Target, the DNA mismatch repair protein MutT from Lactobacillales: MASKKLRYTNPSAGILILTRKLGGQKQVLLQHRGQTEMLANKWDCISGHVEAQETVRQAMVREVYEELGILIQADDLEFVGLTHLRLDDETTYYNIYLTTDRFVGTPHIMETDKHDDLKWVNLTDLPTMADEIVQNRYEAIQHLGQPPFYSEEGFV

Starting design, an 85-residue minibinder: SERRRRIYLNAARVLERFDDADAVIEAIREEYPEDYQDSLRAAFAIAIIMALPVIPYEEARRHYEEKQAAETPEELEEGIREVMS

The site has a charged side, where target Glu51, Arg62, Glu66 and Glu111 meet the binder's first helix. Binder helices 3 and 4 cover a more hydrophobic patch formed by target Val61, Tyr65, Leu71 and Val104, with Gln73 at its edge. All structures and binding outcomes described here are computed rather than measured.

## Variant 1

The p.Arg4His + p.Leu9Pro + p.Ala45Ile variant's predicted affinity sinks far below that of the starting design. No reliable binding mode emerges. Originally, binder Arg4 forms a salt bridge with target Glu111, while Leu9 and Ala45 rest against target Arg62 and Tyr65, respectively. Proline may disrupt helix 1, although its effect is not isolated.

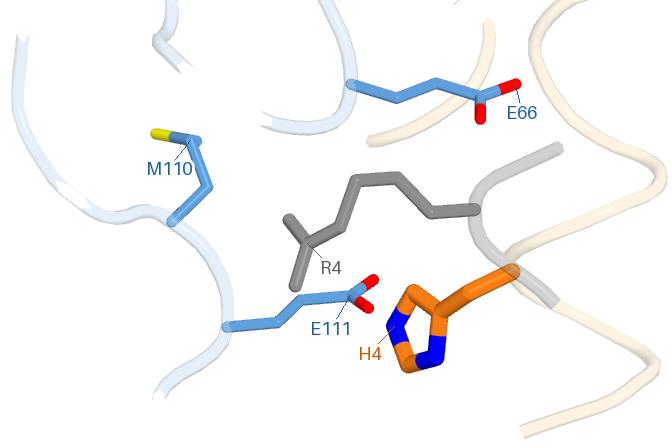
The p.Arg4His mutation is overlaid on the earlier pose, with the old side chain gray, the new one orange, and target Glu66, Met110 and Glu111 blue. Here and below, any dashes link polar atoms that lie close in one sampled model; the discussion ignores those that don't recur across predictions.

## Variant 2

When p.Arg5Asn + p.Tyr8Met + p.Ala45Val is introduced, the modelled complex is much weaker. Its geometry is uncertain, but neutral asparagine cannot reproduce the salt bridge from binder Arg5 to target Glu51, and methionine lacks the ring that Tyr8 lays against target Arg62 and Tyr65.

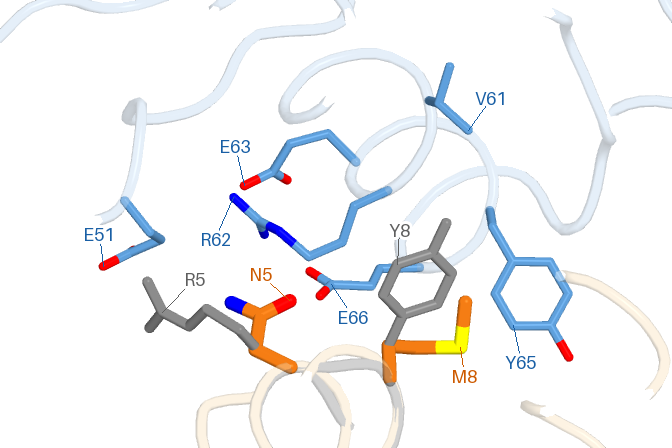
The p.Arg5Asn + p.Tyr8Met mutations are overlaid on the earlier pose near target Glu51, Arg62 and Tyr65.

## Variant 3

Once p.Ile49Met + p.Tyr64Phe + p.Val83Ala is introduced, the design is predicted to bind much more weakly. It cannot be placed with confidence. Flexible methionine may fit target Val61 and Leu71 less well than isoleucine, and phenylalanine lacks the hydroxyl for Tyr64's hydrogen bond to the target Gly69 backbone. Binder Val83 has no lasting target contact to lose.

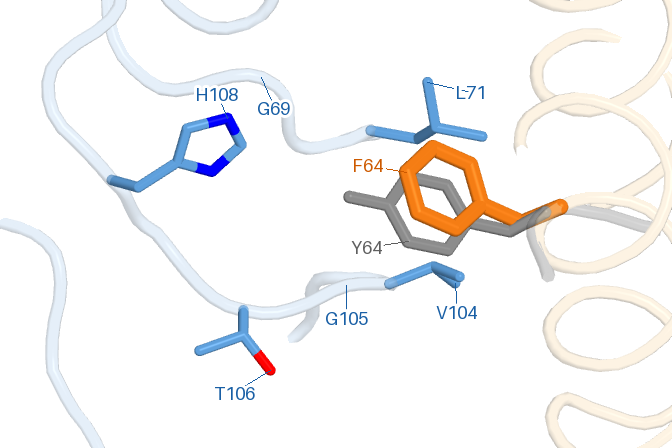
The p.Tyr64Phe mutation appears with target Gly69, Leu71 and Val104.

## Variant 4

The p.Arg4Met + p.Leu9Phe + p.Ala45Thr variant's computed affinity falls far below the starting level. No dependable structure shows why. Methionine removes the charge that pairs with target Glu111, while branched threonine may crowd target Tyr65.

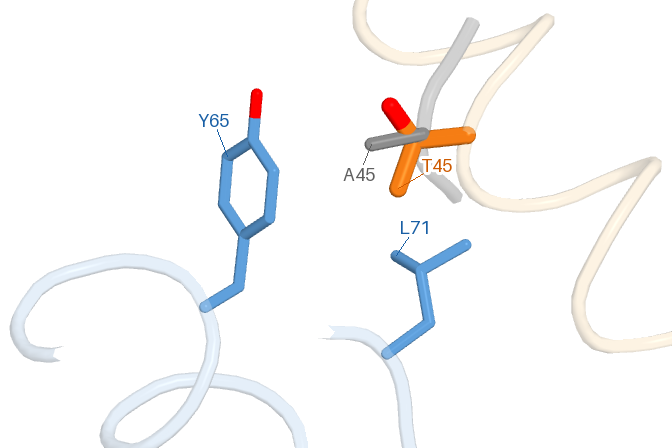
The p.Ala45Thr mutation appears with target Tyr65 and Leu71.

## Variant 5

With p.Arg4Lys + p.Leu52His, the complex is expected to be far weaker. The binder's placement is unresolved. Lysine keeps the charge facing target Glu111 but shortens its reach, and histidine puts a polar ring where leucine lies against target Gln73. Either could contribute.

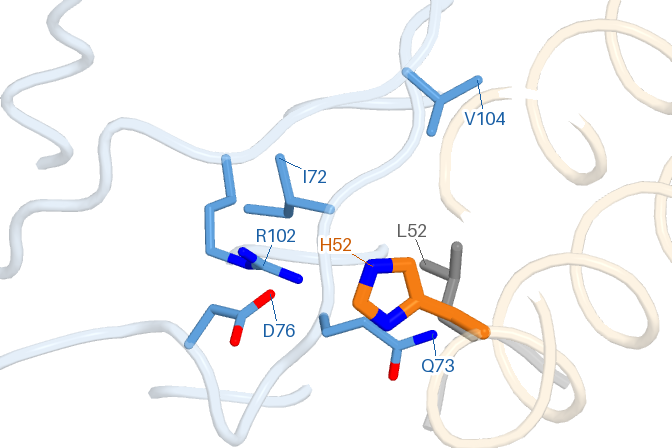
The p.Leu52His mutation appears with target Ile72, Gln73 and Asp76.

## Variant 6

Once p.Tyr8Met is introduced alone, the design becomes a much weaker binder in the prediction. This change in helix 1 suffices to leave the docking uncertain. A flat aromatic ring probably supports target Arg62 and Tyr65 in a way that a flexible chain cannot.

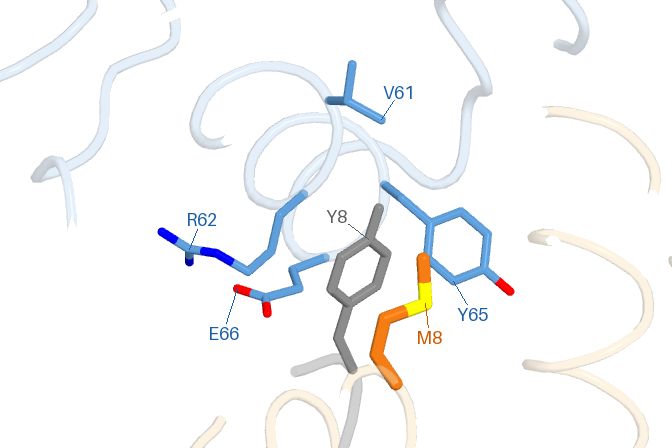
The p.Tyr8Met mutation appears with target Arg62 and Tyr65.

## Variant 7

The p.Met50Lys + p.Tyr64Leu variant's predicted affinity rises above that of the starting design, making it the current lead. In helix 4, Leu64 gives up the hydrogen bond to target Gly69 but stays against target Leu71 and Val104, natural partners for an aliphatic side chain. Binder Leu9, Tyr57 and Ala60 gain contacts with target Glu51, Phe103 and Val104, respectively, suggesting that the binder settles differently. Position 50 makes no persistent contact before or after, but neither mutation can be credited alone.

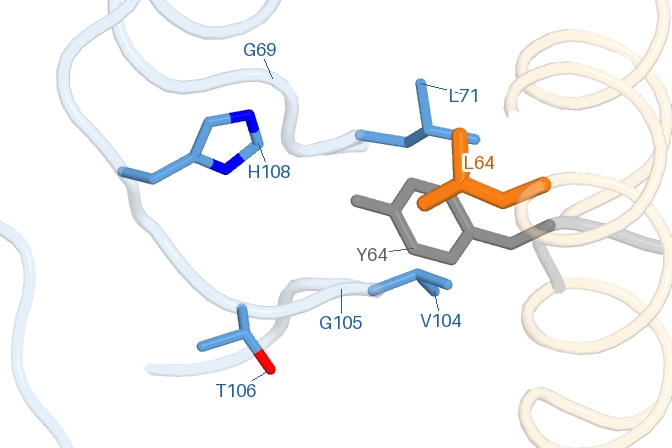
The p.Tyr64Leu mutation appears with target Gly69, Leu71 and Val104.

## Variant 8

When p.Tyr8Trp + p.Arg13Tyr + p.Leu52Asn is introduced, the modelled complex is much weaker than the current lead's. Binder Trp8 still meets target Arg62 and Tyr65, while position 13 loses a glancing contact with target Gln53. Binder Asn52 keeps target Gln73 but loses Ile72, and binder Tyr57 no longer lies against target Phe103. Poorer nonpolar packing may explain part of the decline.

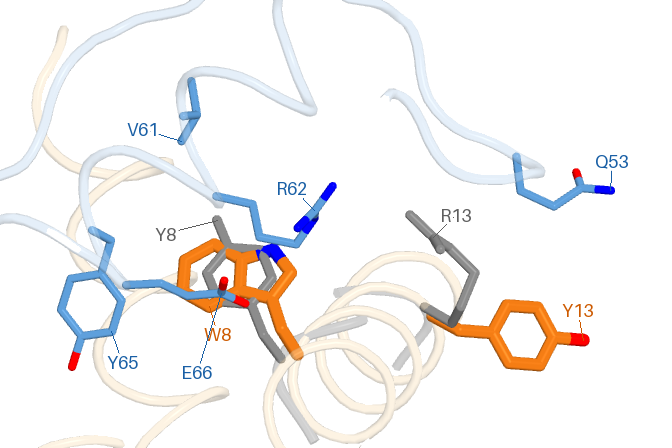
The p.Tyr8Trp + p.Arg13Tyr mutations appear with target Gln53, Arg62 and Tyr65.

## Variant 9

Once p.Arg4Lys + p.Ile49Lys is introduced, the design is expected to bind far more weakly. No convincing arrangement is found. Binder Ile49 normally sits against target Val61 and Leu71, where burying a charge is probably costly, though the change at position 4 may also matter.

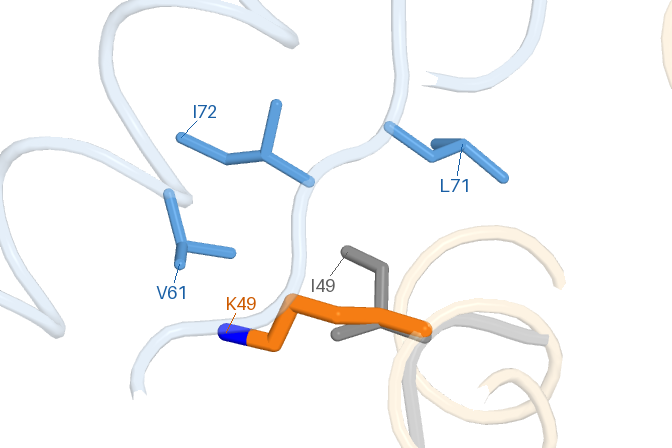
The p.Ile49Lys mutation is overlaid on the earlier pose beside target Val61, Leu71 and Ile72.

## Variant 10

The p.Arg4Ala + p.Arg61Pro + p.Lys67Ala variant's computed affinity stays about level with the current lead, which is retained. Binder Ala4 loses the salt bridge to target Glu111, and Ala67 the hydrogen bond to target Tyr65. Meanwhile, binder Pro61 settles against target Val104, and binder Gln68 bonds to the target Gly69 backbone. The lost polar contacts thus seem dispensable or replaceable.

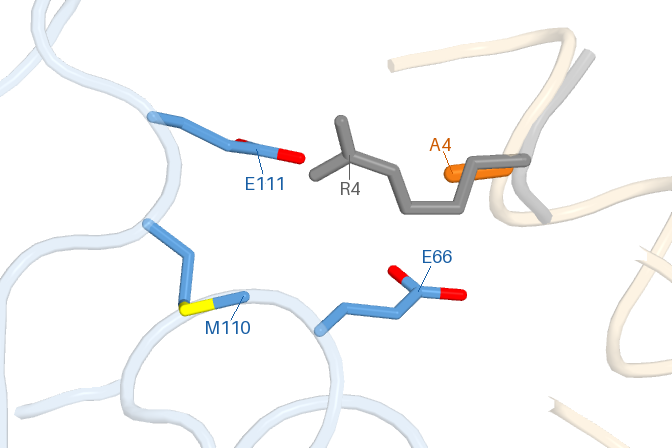
The p.Arg4Ala mutation appears with target Glu66, Met110 and Glu111.

## Variant 11

When p.Ala42Thr is introduced, the predicted complex is tighter, and this variant becomes the current lead. In helix 3, threonine just grazes target Tyr65, with which alanine has no regular contact. The gain belongs to this mutation, although so faint a contact hardly explains it.

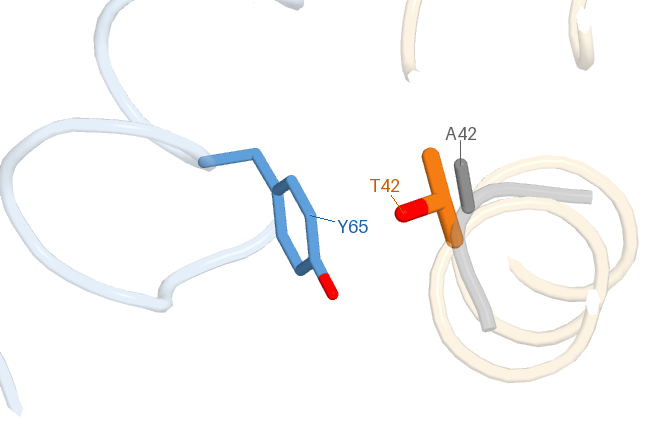
The p.Ala42Thr mutation appears with target Tyr65.

## Variant 12

Once p.Arg5Leu + p.Arg61Ala + p.Lys67Arg is introduced, modelled binding becomes weaker. Binder Leu5 remains against target Glu51 and Arg62 but cannot form the salt bridge to Glu51. Binder Ala61 largely withdraws from target Val104, whereas Arg67 preserves the hydrogen bond to target Tyr65. Bonds from the binder's backbone to target Glu111 and Gln73 also disappear, so the missing charge pair is only one plausible cause.

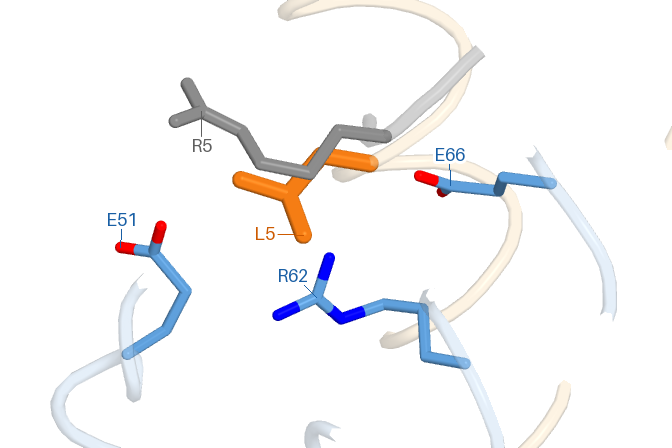
The p.Arg5Leu mutation appears with target Glu51, Arg62 and Glu66.

## Variant 13

The p.Ala45Gly variant's predicted affinity drops below that of the current lead. Without its methyl group, position 45 only brushes target Tyr65 and Leu71, and binder Tyr57 loses its hydrogen bond to target Asp76 and its packing against Arg102. Alanine probably both fills a small space and steadies helix 3.

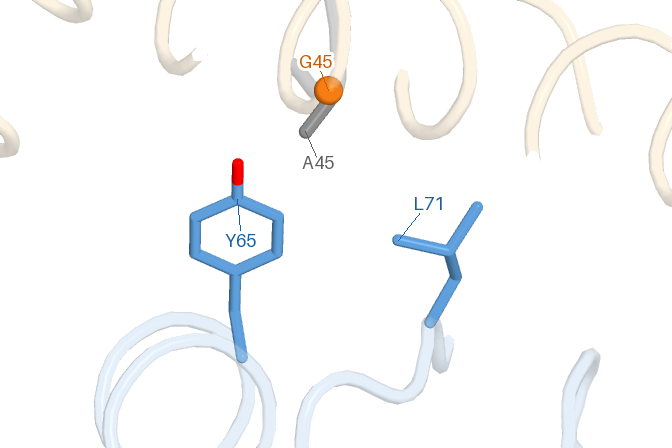
The p.Ala45Gly mutation appears with target Tyr65 and Leu71.

## Variant 14

With p.Leu9Phe + p.Ala51Leu + p.Lys67Gln, the computed complex is tighter, and all three mutations pass into the current lead. The larger Phe9 reaches target Glu54 as well as Glu51 and Arg62. Binder Gln67 keeps the hydrogen bond to target Tyr65, and Leu51 stays off the interface. Binder Tyr57 gains hydrogen bonds to target Gln73 and Arg102, while the Ile49 backbone loses its bond to Gln73. Broader coverage by the new ring may help, but its share is not isolated, and the same mutation is present in variant 4.

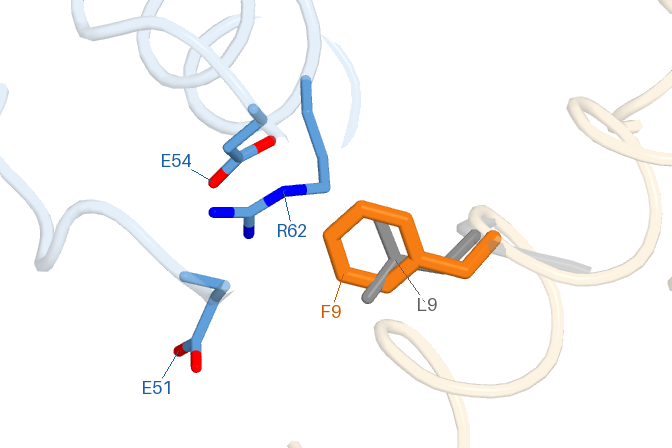
The p.Leu9Phe mutation appears with target Glu51, Glu54 and Arg62.

## Variant 15

Once p.Ile49Leu is introduced, predicted binding is neither clearly tighter nor weaker, and the current lead stands. Leucine covers target Val61 and Leu71 as isoleucine does, suggesting that either isomer suits this patch. Binder Leu52 gains contact with target Val104, while Tyr57 loses its hydrogen bond to target Arg102.

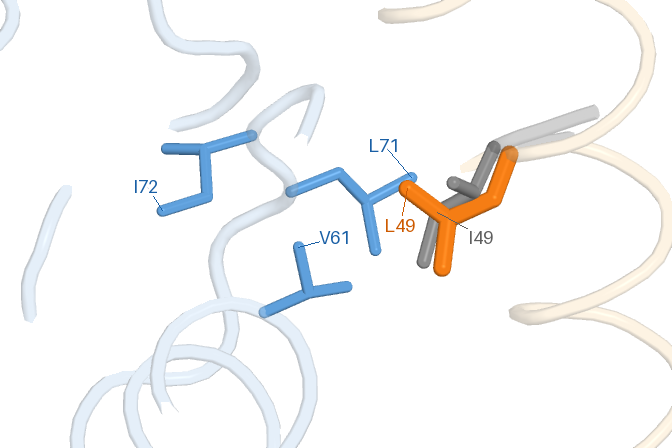
The p.Ile49Leu mutation appears with target Val61, Leu71 and Ile72.

## Variant 16

The p.Tyr8Arg + p.Tyr57Arg + p.Leu64Phe variant's expected affinity sinks far below that of the current lead. Binder Arg8 forms salt bridges with target Glu51 and Glu66, but leaves Tyr65 and lies near the positive Arg62. Binder Arg57 abandons tyrosine's hydrogen bonds and packing, and faces another positive residue, target Arg102. Repulsion and the loss of both rings probably outweigh the new bridges and the wider contact made by binder Phe64.

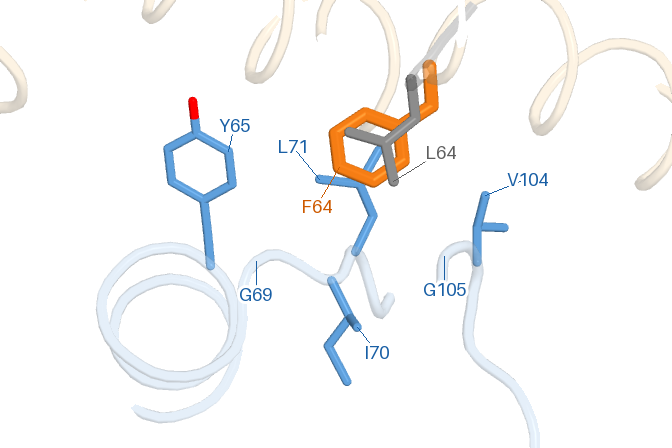
The p.Leu64Phe mutation appears with target Tyr65, Leu71 and Val104.

## Variant 17

When p.Arg5Lys + p.Tyr8Phe + p.Leu64Phe is introduced, the modelled complex is about as tight as before, and the mutations are not kept. Binder Lys5 preserves the salt bridge to target Glu51, and Phe8 still lies against target Arg62 and Tyr65, suggesting that the ring matters more than the hydroxyl. Binder Phe64 extends to target Gly69, Ile70 and Gly105, perhaps offset by Tyr57 losing its bonds to target Gln73 and Arg102. Tolerance of Phe64 here points to the arginines as the likelier problem in variant 16.

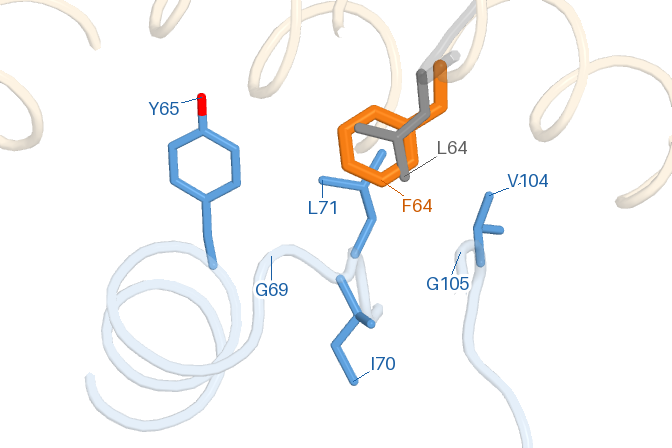
The p.Leu64Phe mutation appears with target Gly69, Ile70, Leu71 and Gly105.

## The resulting design

The best design overall is variant 14: SERRRRIYFNAARVLERFDDADAVIEAIREEYPEDYQDSLRTAFAIAIIKLLPVIPYEEARRHLEEQQAAETPEELEEGIREVMS

It carries p.Leu9Phe + p.Ala42Thr + p.Met50Lys + p.Ala51Leu + p.Tyr64Leu + p.Lys67Gln. Its predicted binding is far better than the starting design's, and its interface is modelled with confidence.

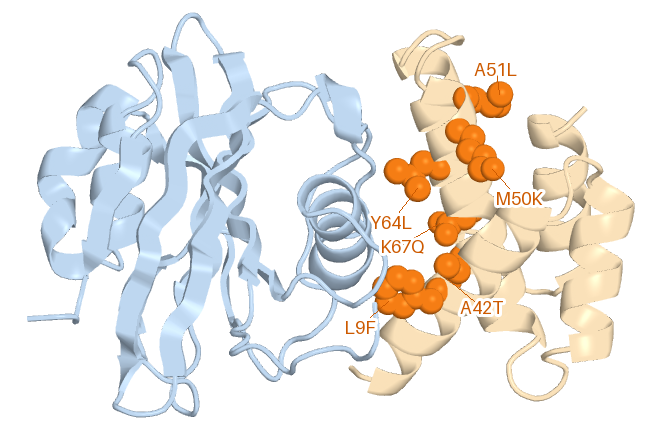
The final complex shows the target in pale blue and the binder in pale orange, with side chains that differ from the start as orange spheres.

On the charged side of the site, the predictions favor tyrosine or phenylalanine at binder position 8, against target Arg62 and Tyr65. The best designs also keep a positive residue at position 5 for target Glu51 and have phenylalanine at 9. The salt bridge from position 4 appears less essential.

Over the hydrophobic patch, they favor threonine at binder position 42, alanine at 45, isoleucine or leucine at 49, leucine at 52, and leucine or phenylalanine at 64. Binder Tyr57 suits the patch's edge, combining a ring against target Phe103 and Val104 with hydrogen bonds to target Gln73, Asp76 and Arg102.

The predictions argue most directly against methionine at 8 and glycine at 45. On the less certain evidence of combined mutations, they also disfavor proline at 9, branched residues at 45, a charge at 49, polar residues at 52, and arginine at 8 or 57, beside the target's own arginines.